# Interface mutations in a minibinder against molybdopterin-guanine dinucleotide biosynthesis protein B

The target was bacterial molybdopterin-guanine dinucleotide biosynthesis protein B.

Target sequence: MKIFGLVGWSGSGRTTLVSKLVPELIGRGYTVSTMKHTHHNFDIDKKGKDSYLHRTAGATEVLITGAKRWAILHENRNAPEASIDDLLARMEDVDLVLIEGFKSHLHQKMEIHRPAVGKPLLSPDDPSIIAVATDADLGDMDVAVLDLENIKAIGDFIVGHLGLEAGEKNGAA

Starting binder sequence: SDELVRRIEAAMQEYYRRYSSDLLDYADELLRENGGKILRAKRKDDGSWILRYRVGDEVYEVEVRR

Structure prediction before any mutation:
């Protein structure tokens, strides 16, 4: 299972790129999962539903399952935040996990950069950033620069960099 | 200004110490609310950050540790 990161400032287009890149890679025959780090508190469950009530009652984890999907809600409480490695170990094996966020971690990643957002490039000061996807001409760069709108080229870069073999792992459960 | 800068840096340090969340998004919101902006962010191997930022006309630099 390979991992590859997508990082950038808020408003740079990270989530949009992930939403386009997943079907592109699946269309090539890869199994693809995603992991997202967020700096905001969040609730996935709805207030007043059974799983919300179990969680607020103090359950460490709530497993919800049905015919089409299932989920585990894990409540950290006073425990430390889970590491990337811990979270990856809980995921089923796939060809690729796209990781959105986790700027402070060392896995190899691509920066999404749009100068209109008004924030600095991260890649010059982070060797784990091996490419920049952008909507502008950035001049001379020490890393590969890709057109943010060219999803095929971004997919080609990721597949080539990770050494993914076309279709060999498709259908693995 | 010196008082504001001390408060900003203390808030960044406290946030990063308490949360494993990405510091940069927090720092960006905090600086914007105080008339500032991030100019450069350097990630160190140990997970700390060196942030160069501006508040008003002045440029500052801080190391923020987990």
């Amino acid at each position: 299972m390979k991992i590859f990161g997508l990082v950038g400032w808020s408003g740079s287009g990270r989530t949009t790129l992930v939403s386009k890149l997943v079907p592109e890679l699946i269309g090539r025959g890869y199994t693809v999962s995603t992991m997202k780090h967020t700096h905001h508190n969040f609730d996935i469950d709805k207030k007043g539903k059974d799983s919300y009530l179990h969680r607020t009652a103090g359950a460490t984890e709530v497993l919800i399952t049905g015919a089409k999907r299932w989920a585990i809600l894990h409540e950290n409480r006073n425990a430390p935040e889970a590491s990337i490695d811990d979270l990856l170990a809980r995921m089923e094996d796939v060809d690729l996990v796209l990781i959105e966020g986790f700027k402070s971690h060392l896995h190899q990643k691509m920066e999404i950069h749009r100068p209109a957002v008004g924030k600095p490039l991260l890649s010059p000061d982070d060797p784990s950033i091996i490419a920049v996807a952008t909507d502008a001409d950035l001049g001379d760069m020490d890393v590969a620069v890709l057109d943010l709108e060219n999803i095929k080229a971004i997919g080609d870069f990721i597949v080539g960099h990770l050494g993914l073999e076309a279709g060999e792992k498709n259908g693995a459960a | 200004s010196d008082e504001l800068v001390r408060r900003i840096e203390a808030a960044m340090q406290e946030y990063y110490r308490r949360y494993s969340s990405d510091l940069l998004d927090y720092a960006d919101e905090l600086l914007r609310e105080n008339g500032g902006k991030i100019l450069r962010a350097k990630r160190k191997d140990d997970g700390s950050w060196i942030l160069r930022y501006r508040v008003g006309d002045e440029v500052y630099e801080v190391e923020v540790r987990r």

All structures and effects on binding came from a model that predicts and assesses interfaces, and none was measured.

## The loop between helices 1 and 2 and its surroundings

Round 1 introduced R18K and S20P into the starting binder, and predicted affinity increased. Position 18, in helix 1, made no steady contact before or after. In the loop, Pro20 gave up the serine's hydrogen bonds to target Glu81, while neighboring Ser21 shifted from target His39 to His37 and Phe102 and formed a backbone hydrogen bond with target Lys103. Proline may have stiffened the loop in a useful shape, although its effect was not isolated. This design became the template, the running best on which new mutations were made.

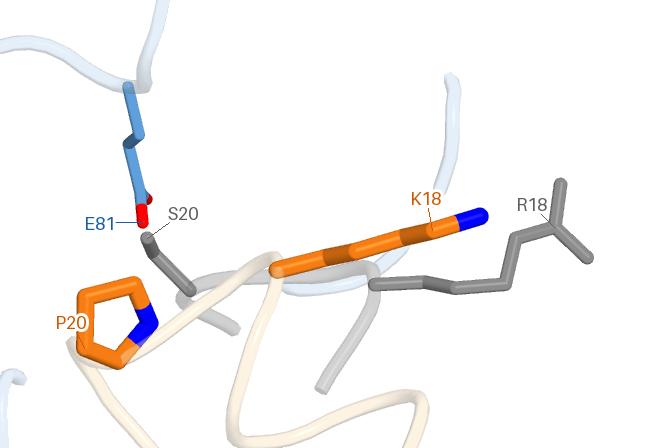
S20P and R18K with target Glu81, showing old side chains in gray, new ones in orange and target residues in blue. Each close-up shows one of several predicted models, with close polar atoms joined by dashes; some don't hold up in repeat predictions, and the text doesn't count them.

In round 2, S21R, L24E, W49Y and R66Y were strongly disfavored by the calculation, which found no reliable binding arrangement. Binder Ser21 had fitted against target His37 and Phe102, and binder Leu24 against target Trp9, Lys103 and Leu122. Arginine may have crowded the first site, and glutamate probably suited the largely nonpolar second site poorly. Binder Trp49 and Arg66, both hydrogen-bonded to target Ser104, were also lost.

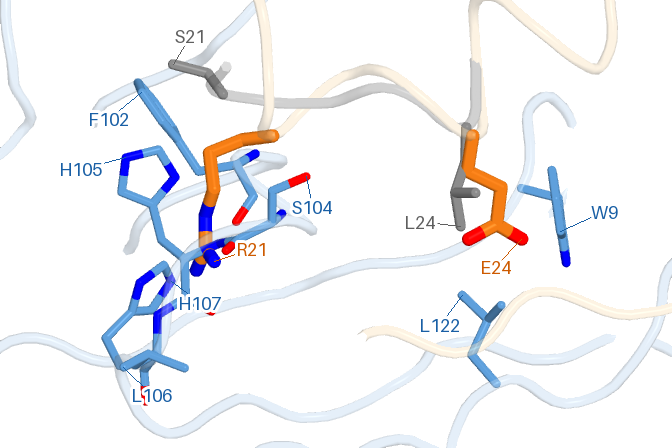
S21R and L24E laid onto the template's pose, with target Trp9, Phe102, Ser104 and Leu122.

Round 3 combined L23Y, Y26D, E29R and L39Y, and predicted affinity decreased. In helix 2, Asp26 gained a hydrogen bond to target His39, but Arg29 lost the one glutamate had made, and neither new tyrosine engaged the target appreciably. Binder Tyr16 also left target Ser104, so the losses may have outweighed the gains.

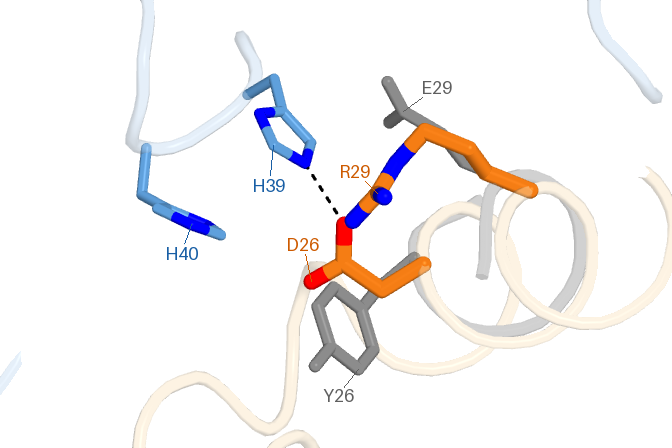
Y26D and E29R with target His39 and His40.

The round 4 mutations, S1Q, P20R, Y26F and V59I, were predicted to be deleterious. Arg20 only grazed target Glu81, and the other new residues made no steady contact. Binder Ser21 lost its backbone hydrogen bonds with target Lys103 and Ser104, consistent with proline having held the loop in position.

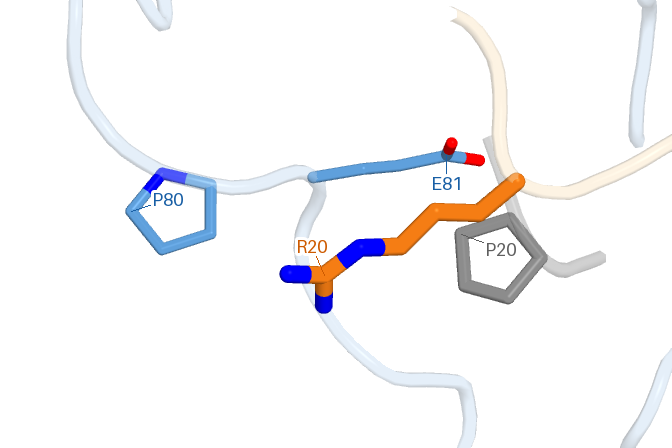
P20R with target Pro80 and Glu81.

With S21W, R40N, K42Y and R43Y in round 5, predicted affinity fell sharply, and the binder could not be placed with confidence. Tryptophan was probably too large for the Ser21 site. The strand 1 mutations also removed positive side chains facing target Asp125 and Asp126, including the salt-bridging Arg40 and Arg43. Either change could have contributed.

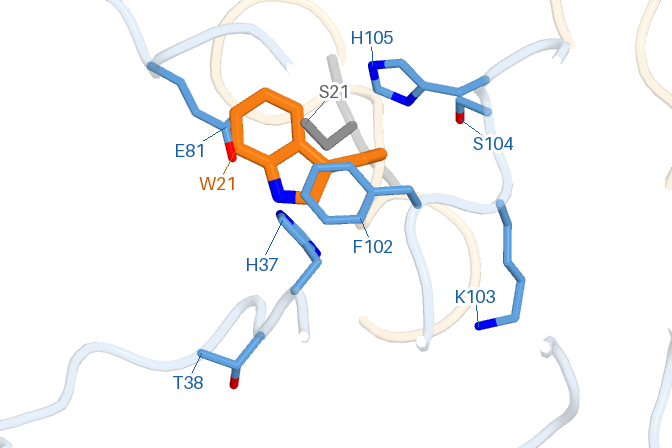
S21W laid onto the template's pose, with target His37, Glu81, Phe102 and Lys103.

Round 6 tested Y16R, D22Y, L24F and R66Y, which were predicted to be highly deleterious. No well-defined complex emerged. Binder Asp22 had formed a salt bridge with target Lys103 that tyrosine could not replace, and binder Tyr16 and Arg66 had hydrogen-bonded to target Ser104. Added bulk at positions 22 and 24 may have compounded these losses.

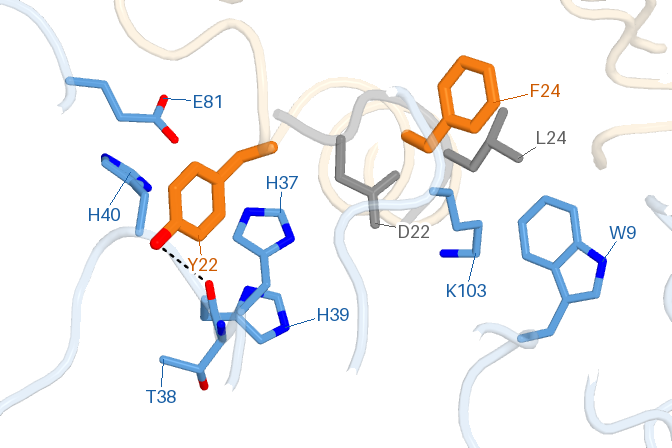
D22Y and L24F with target Trp9, His37, His39 and Lys103.

## Strands 1 and 2

In round 7, W49V alone caused a large decrease in predicted affinity and left the binding mode uncertain. Trp49, on strand 2, had rested against target Lys103 and hydrogen-bonded to target Ser104. Valine has neither the reach nor the donor group of the indole ring, and it may also have supported the binder's fold less well.

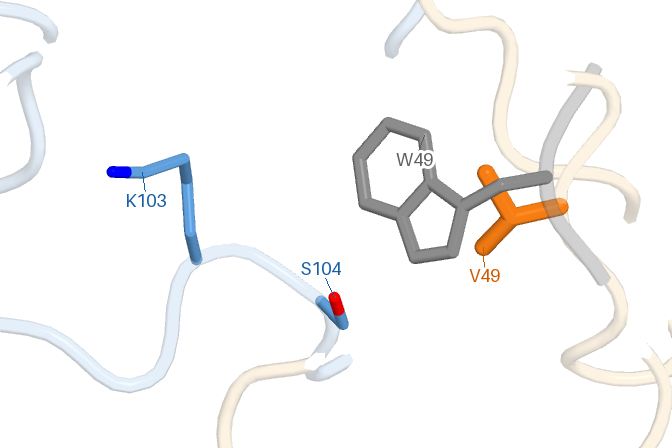
W49V with target Lys103 and Ser104.

K44E, in round 8, was predicted to be neutral. Neither side chain at this strand 1 position made steady contact with the target, which probably explained the tolerance of a charge reversal. Binder Asp28 gained packing against target Lys119, but the mutation was not retained.

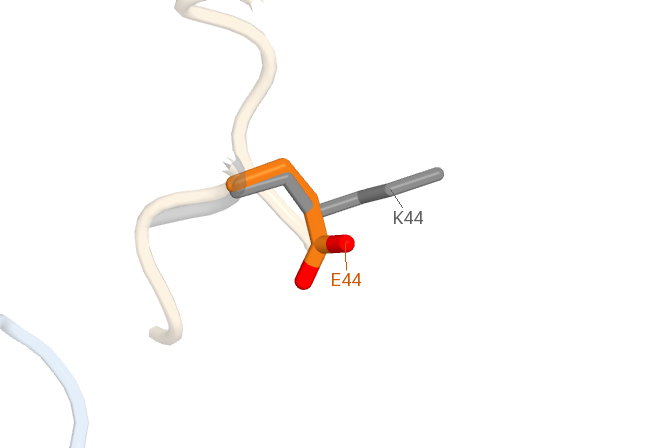
K44E, with no target residue close enough to be drawn.

Round 9 introduced R43I, which was favored by the calculation. Isoleucine gave up the arginine's salt bridge to target Asp126 and hydrogen bond to Ser128, but kept the packing against target Ser104 and Asp126 and the backbone hydrogen bond with Asp125. Binder Ser21 gained hydrogen bonds to target Ser104 and His105. A compact, β-branched residue may have stabilized strand 1 and let the loop settle closer. R43I joined the template.

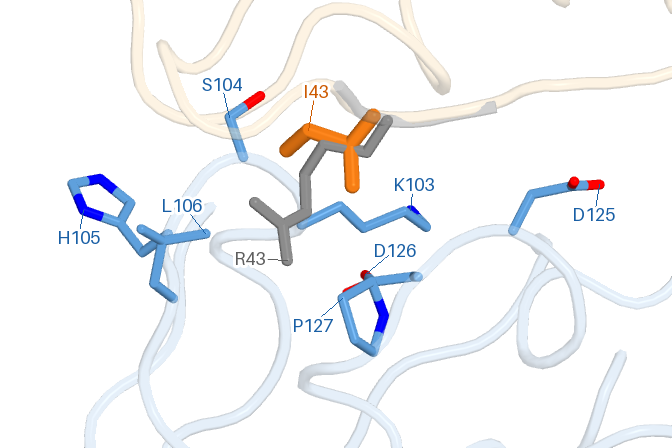
R43I with target Ser104, Asp125 and Asp126.

## The helices and their connecting loop

In round 10, Y16Q, K18R, P20N and E29T lowered predicted affinity substantially. Gln16 lost the tyrosine's contacts with target Ser104, and Thr29 lost the glutamate's hydrogen bonds to target His39 and His40. Asn20 engaged target Glu81, but binder Ser21 lost the contacts it had gained in round 1. Seating Ser21 may therefore have mattered more than direct bonding from position 20.

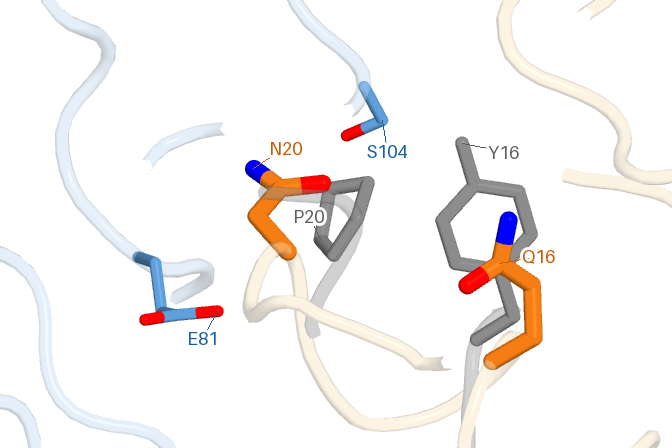
P20N and Y16Q with target Glu81 and Ser104.

Round 11 brought Y19A, R32E, E33A and D45E, together predicted to be beneficial. In helix 2, Arg32 had placed a positive charge near target Lys119, whereas Glu32 formed a salt bridge with it. The small Ala19 nestled against target Glu81, which tyrosine had only brushed, and binder Lys18 gained a backbone hydrogen bond to the same residue. Positions 33 and 45 made no steady contact. Better charge pairing and a closer loop were both plausible causes, and all four mutations entered the template.

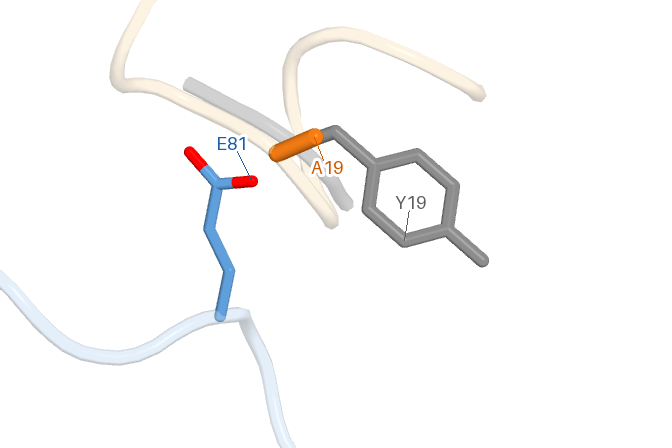
Y19A with target Glu81.

D22E and E29Q, in round 12, were strongly disfavored. Glu22 kept the salt bridge to target Lys103 but lost the hydrogen bond to its backbone and the packing against target Phe102 and Lys103. Gln29 bonded to target His39 but no longer to His40, and binder Lys18 and Ala19 lost their hold on target Glu81. The extra methylene at position 22 may have displaced the loop.

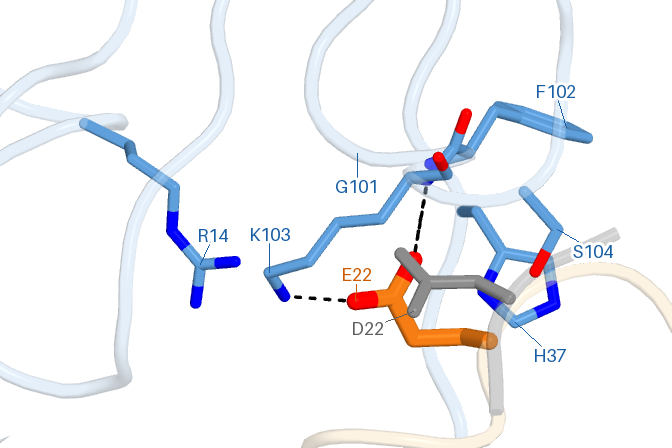
D22E with target His37, Phe102 and Lys103.

## The sheet and adjoining helical contacts

Round 13 paired I38T with A41V in strand 1, and predicted affinity dropped markedly. Thr38 still lay against target Trp9, while Val41 gained packing with target Trp9 and Leu122. However, binder Asp25 lost its salt bridge to target Lys103, and binder Tyr16 and Ile43 lost packing with target Ser104. Extra bulk at position 41 may have shifted the binder, or polar threonine may have suited the target's indole less well.

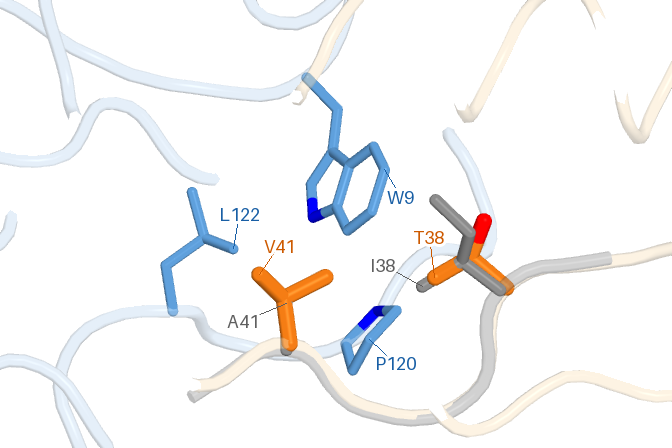
A41V and I38T with target Trp9, Pro120 and Leu122.

In round 14, Y26D, E29T, R40M and K42F were predicted to be severely deleterious, and no dependable pose was obtained. Binder Tyr26 and Glu29 had engaged the target's His39–His40 pair, while binder Arg40 and Lys42 had contacted target Asp125. Disturbing both patches at once probably removed too much support.

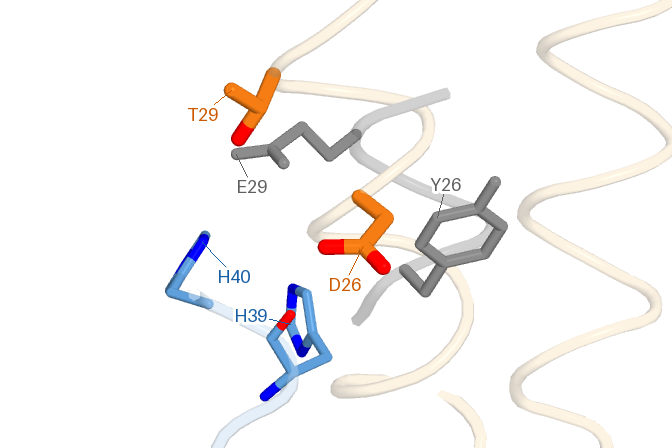
Y26D and E29T with target His39 and His40.

Y26N and W49E followed in round 15, with a large decrease in predicted affinity. Glu49 formed a salt bridge with target Lys103 but lost the tryptophan's packing and its hydrogen bond to target Ser104. Asn26 only skimmed target His39, and binder Tyr16 left target Ser104. Together with round 7, this suggested that charge pairing could not replace the indole.

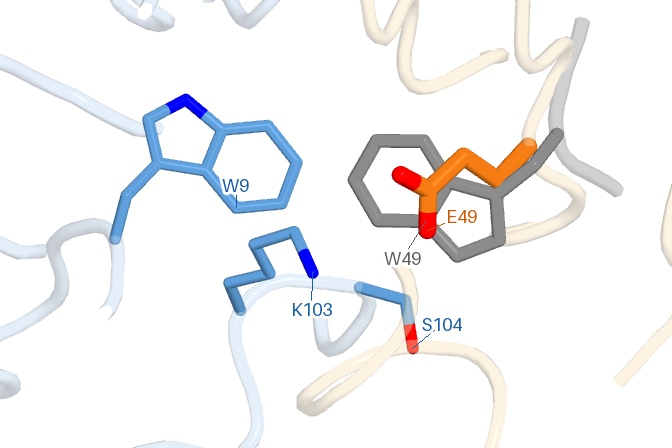
W49E with target Trp9, Lys103 and Ser104.

Round 16 tested L39I and I43Y, which the calculation disfavored. Position 39 remained in marginal contact with target Pro120. Tyr43 reached target His105 and Leu106 and hydrogen-bonded to the Ser104 backbone, but left target Asp126. Binder Ser21 and Lys37 lost hydrogen bonds to target Ser104 and Gly118, respectively, so the ring may have made its contacts at the expense of others.

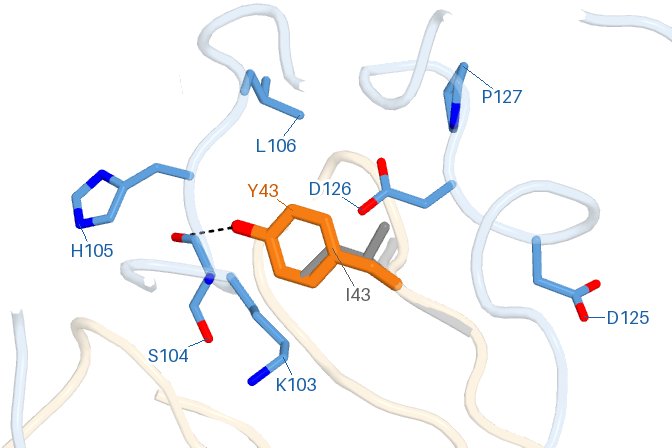
I43Y with target Ser104, His105, Leu106 and Asp126.

In round 17, Y16W, D22E, K37N and A41I reduced predicted affinity greatly, leaving no convincing complex. Binder Tyr16 had bonded to target Ser104, Asp22 to target Phe102 and Lys103, and Lys37 to target Gly118. Lengthening residue 22 and enlarging residue 41 echoed rounds 12 and 13, although no single cause could be assigned.

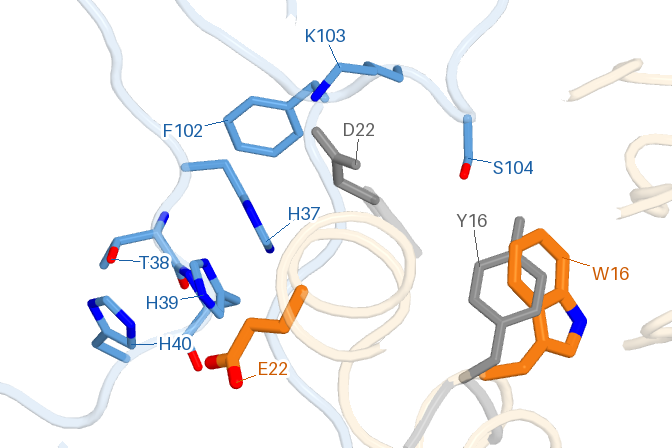
D22E and Y16W laid onto the template's pose, with target His37, Phe102, Lys103 and Ser104.

## The interface as a whole

The best design was the round 11 template, which carried R18K, Y19A, S20P, R32E, E33A, R43I and D45E. Its modelled interface was confident, and its predicted affinity was far above that of the starting binder.

Final binder sequence: SDELVRRIEAAMQEYYRKAPSDLLDYADELLEANGGKILRAKIKEDGSWILRYRVGDEVYEVEVRR

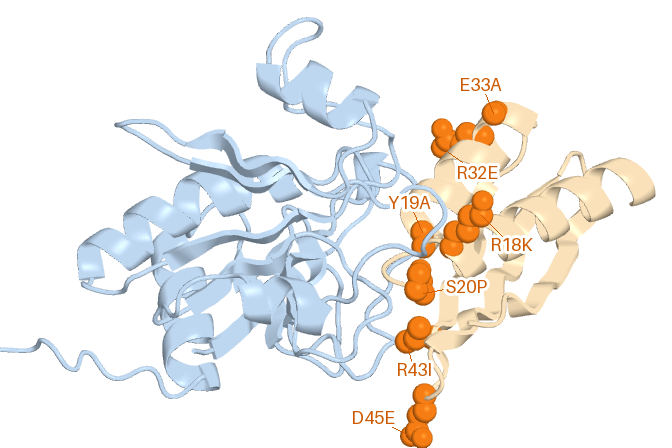
The final complex, with the target in pale blue, the binder in pale orange and side chains that differ from the start as orange spheres.

The predictions favored a compact binder loop of Ala19, Pro20, Ser21 and Asp22, fitted against target Glu81 and the Phe102–Ser104 backbone. Around it, they favored the hydrogen-bonding aromatics Tyr16 and Trp49 at target Ser104, and the aliphatic Leu24 and Ile38 at target Trp9. The preferred helix 2 was acidic, with Asp25 facing target Arg14 and Lys103, Asp28 and Glu32 facing target Lys119, and Glu29 facing target His39 and His40. On strand 1, the favored design kept basic Arg40 and Lys42 beside target Asp125 and used isoleucine at position 43.

The calculation disfavored designs that replaced binder Trp49 or Pro20, enlarged residues 21, 22 or 41, made residues 24 or 38 polar, or removed the acid at position 29. Among these preferences, only those for Trp49 and Ile43 rested on single mutations; the rest were inferred from combined mutations and modelled contacts.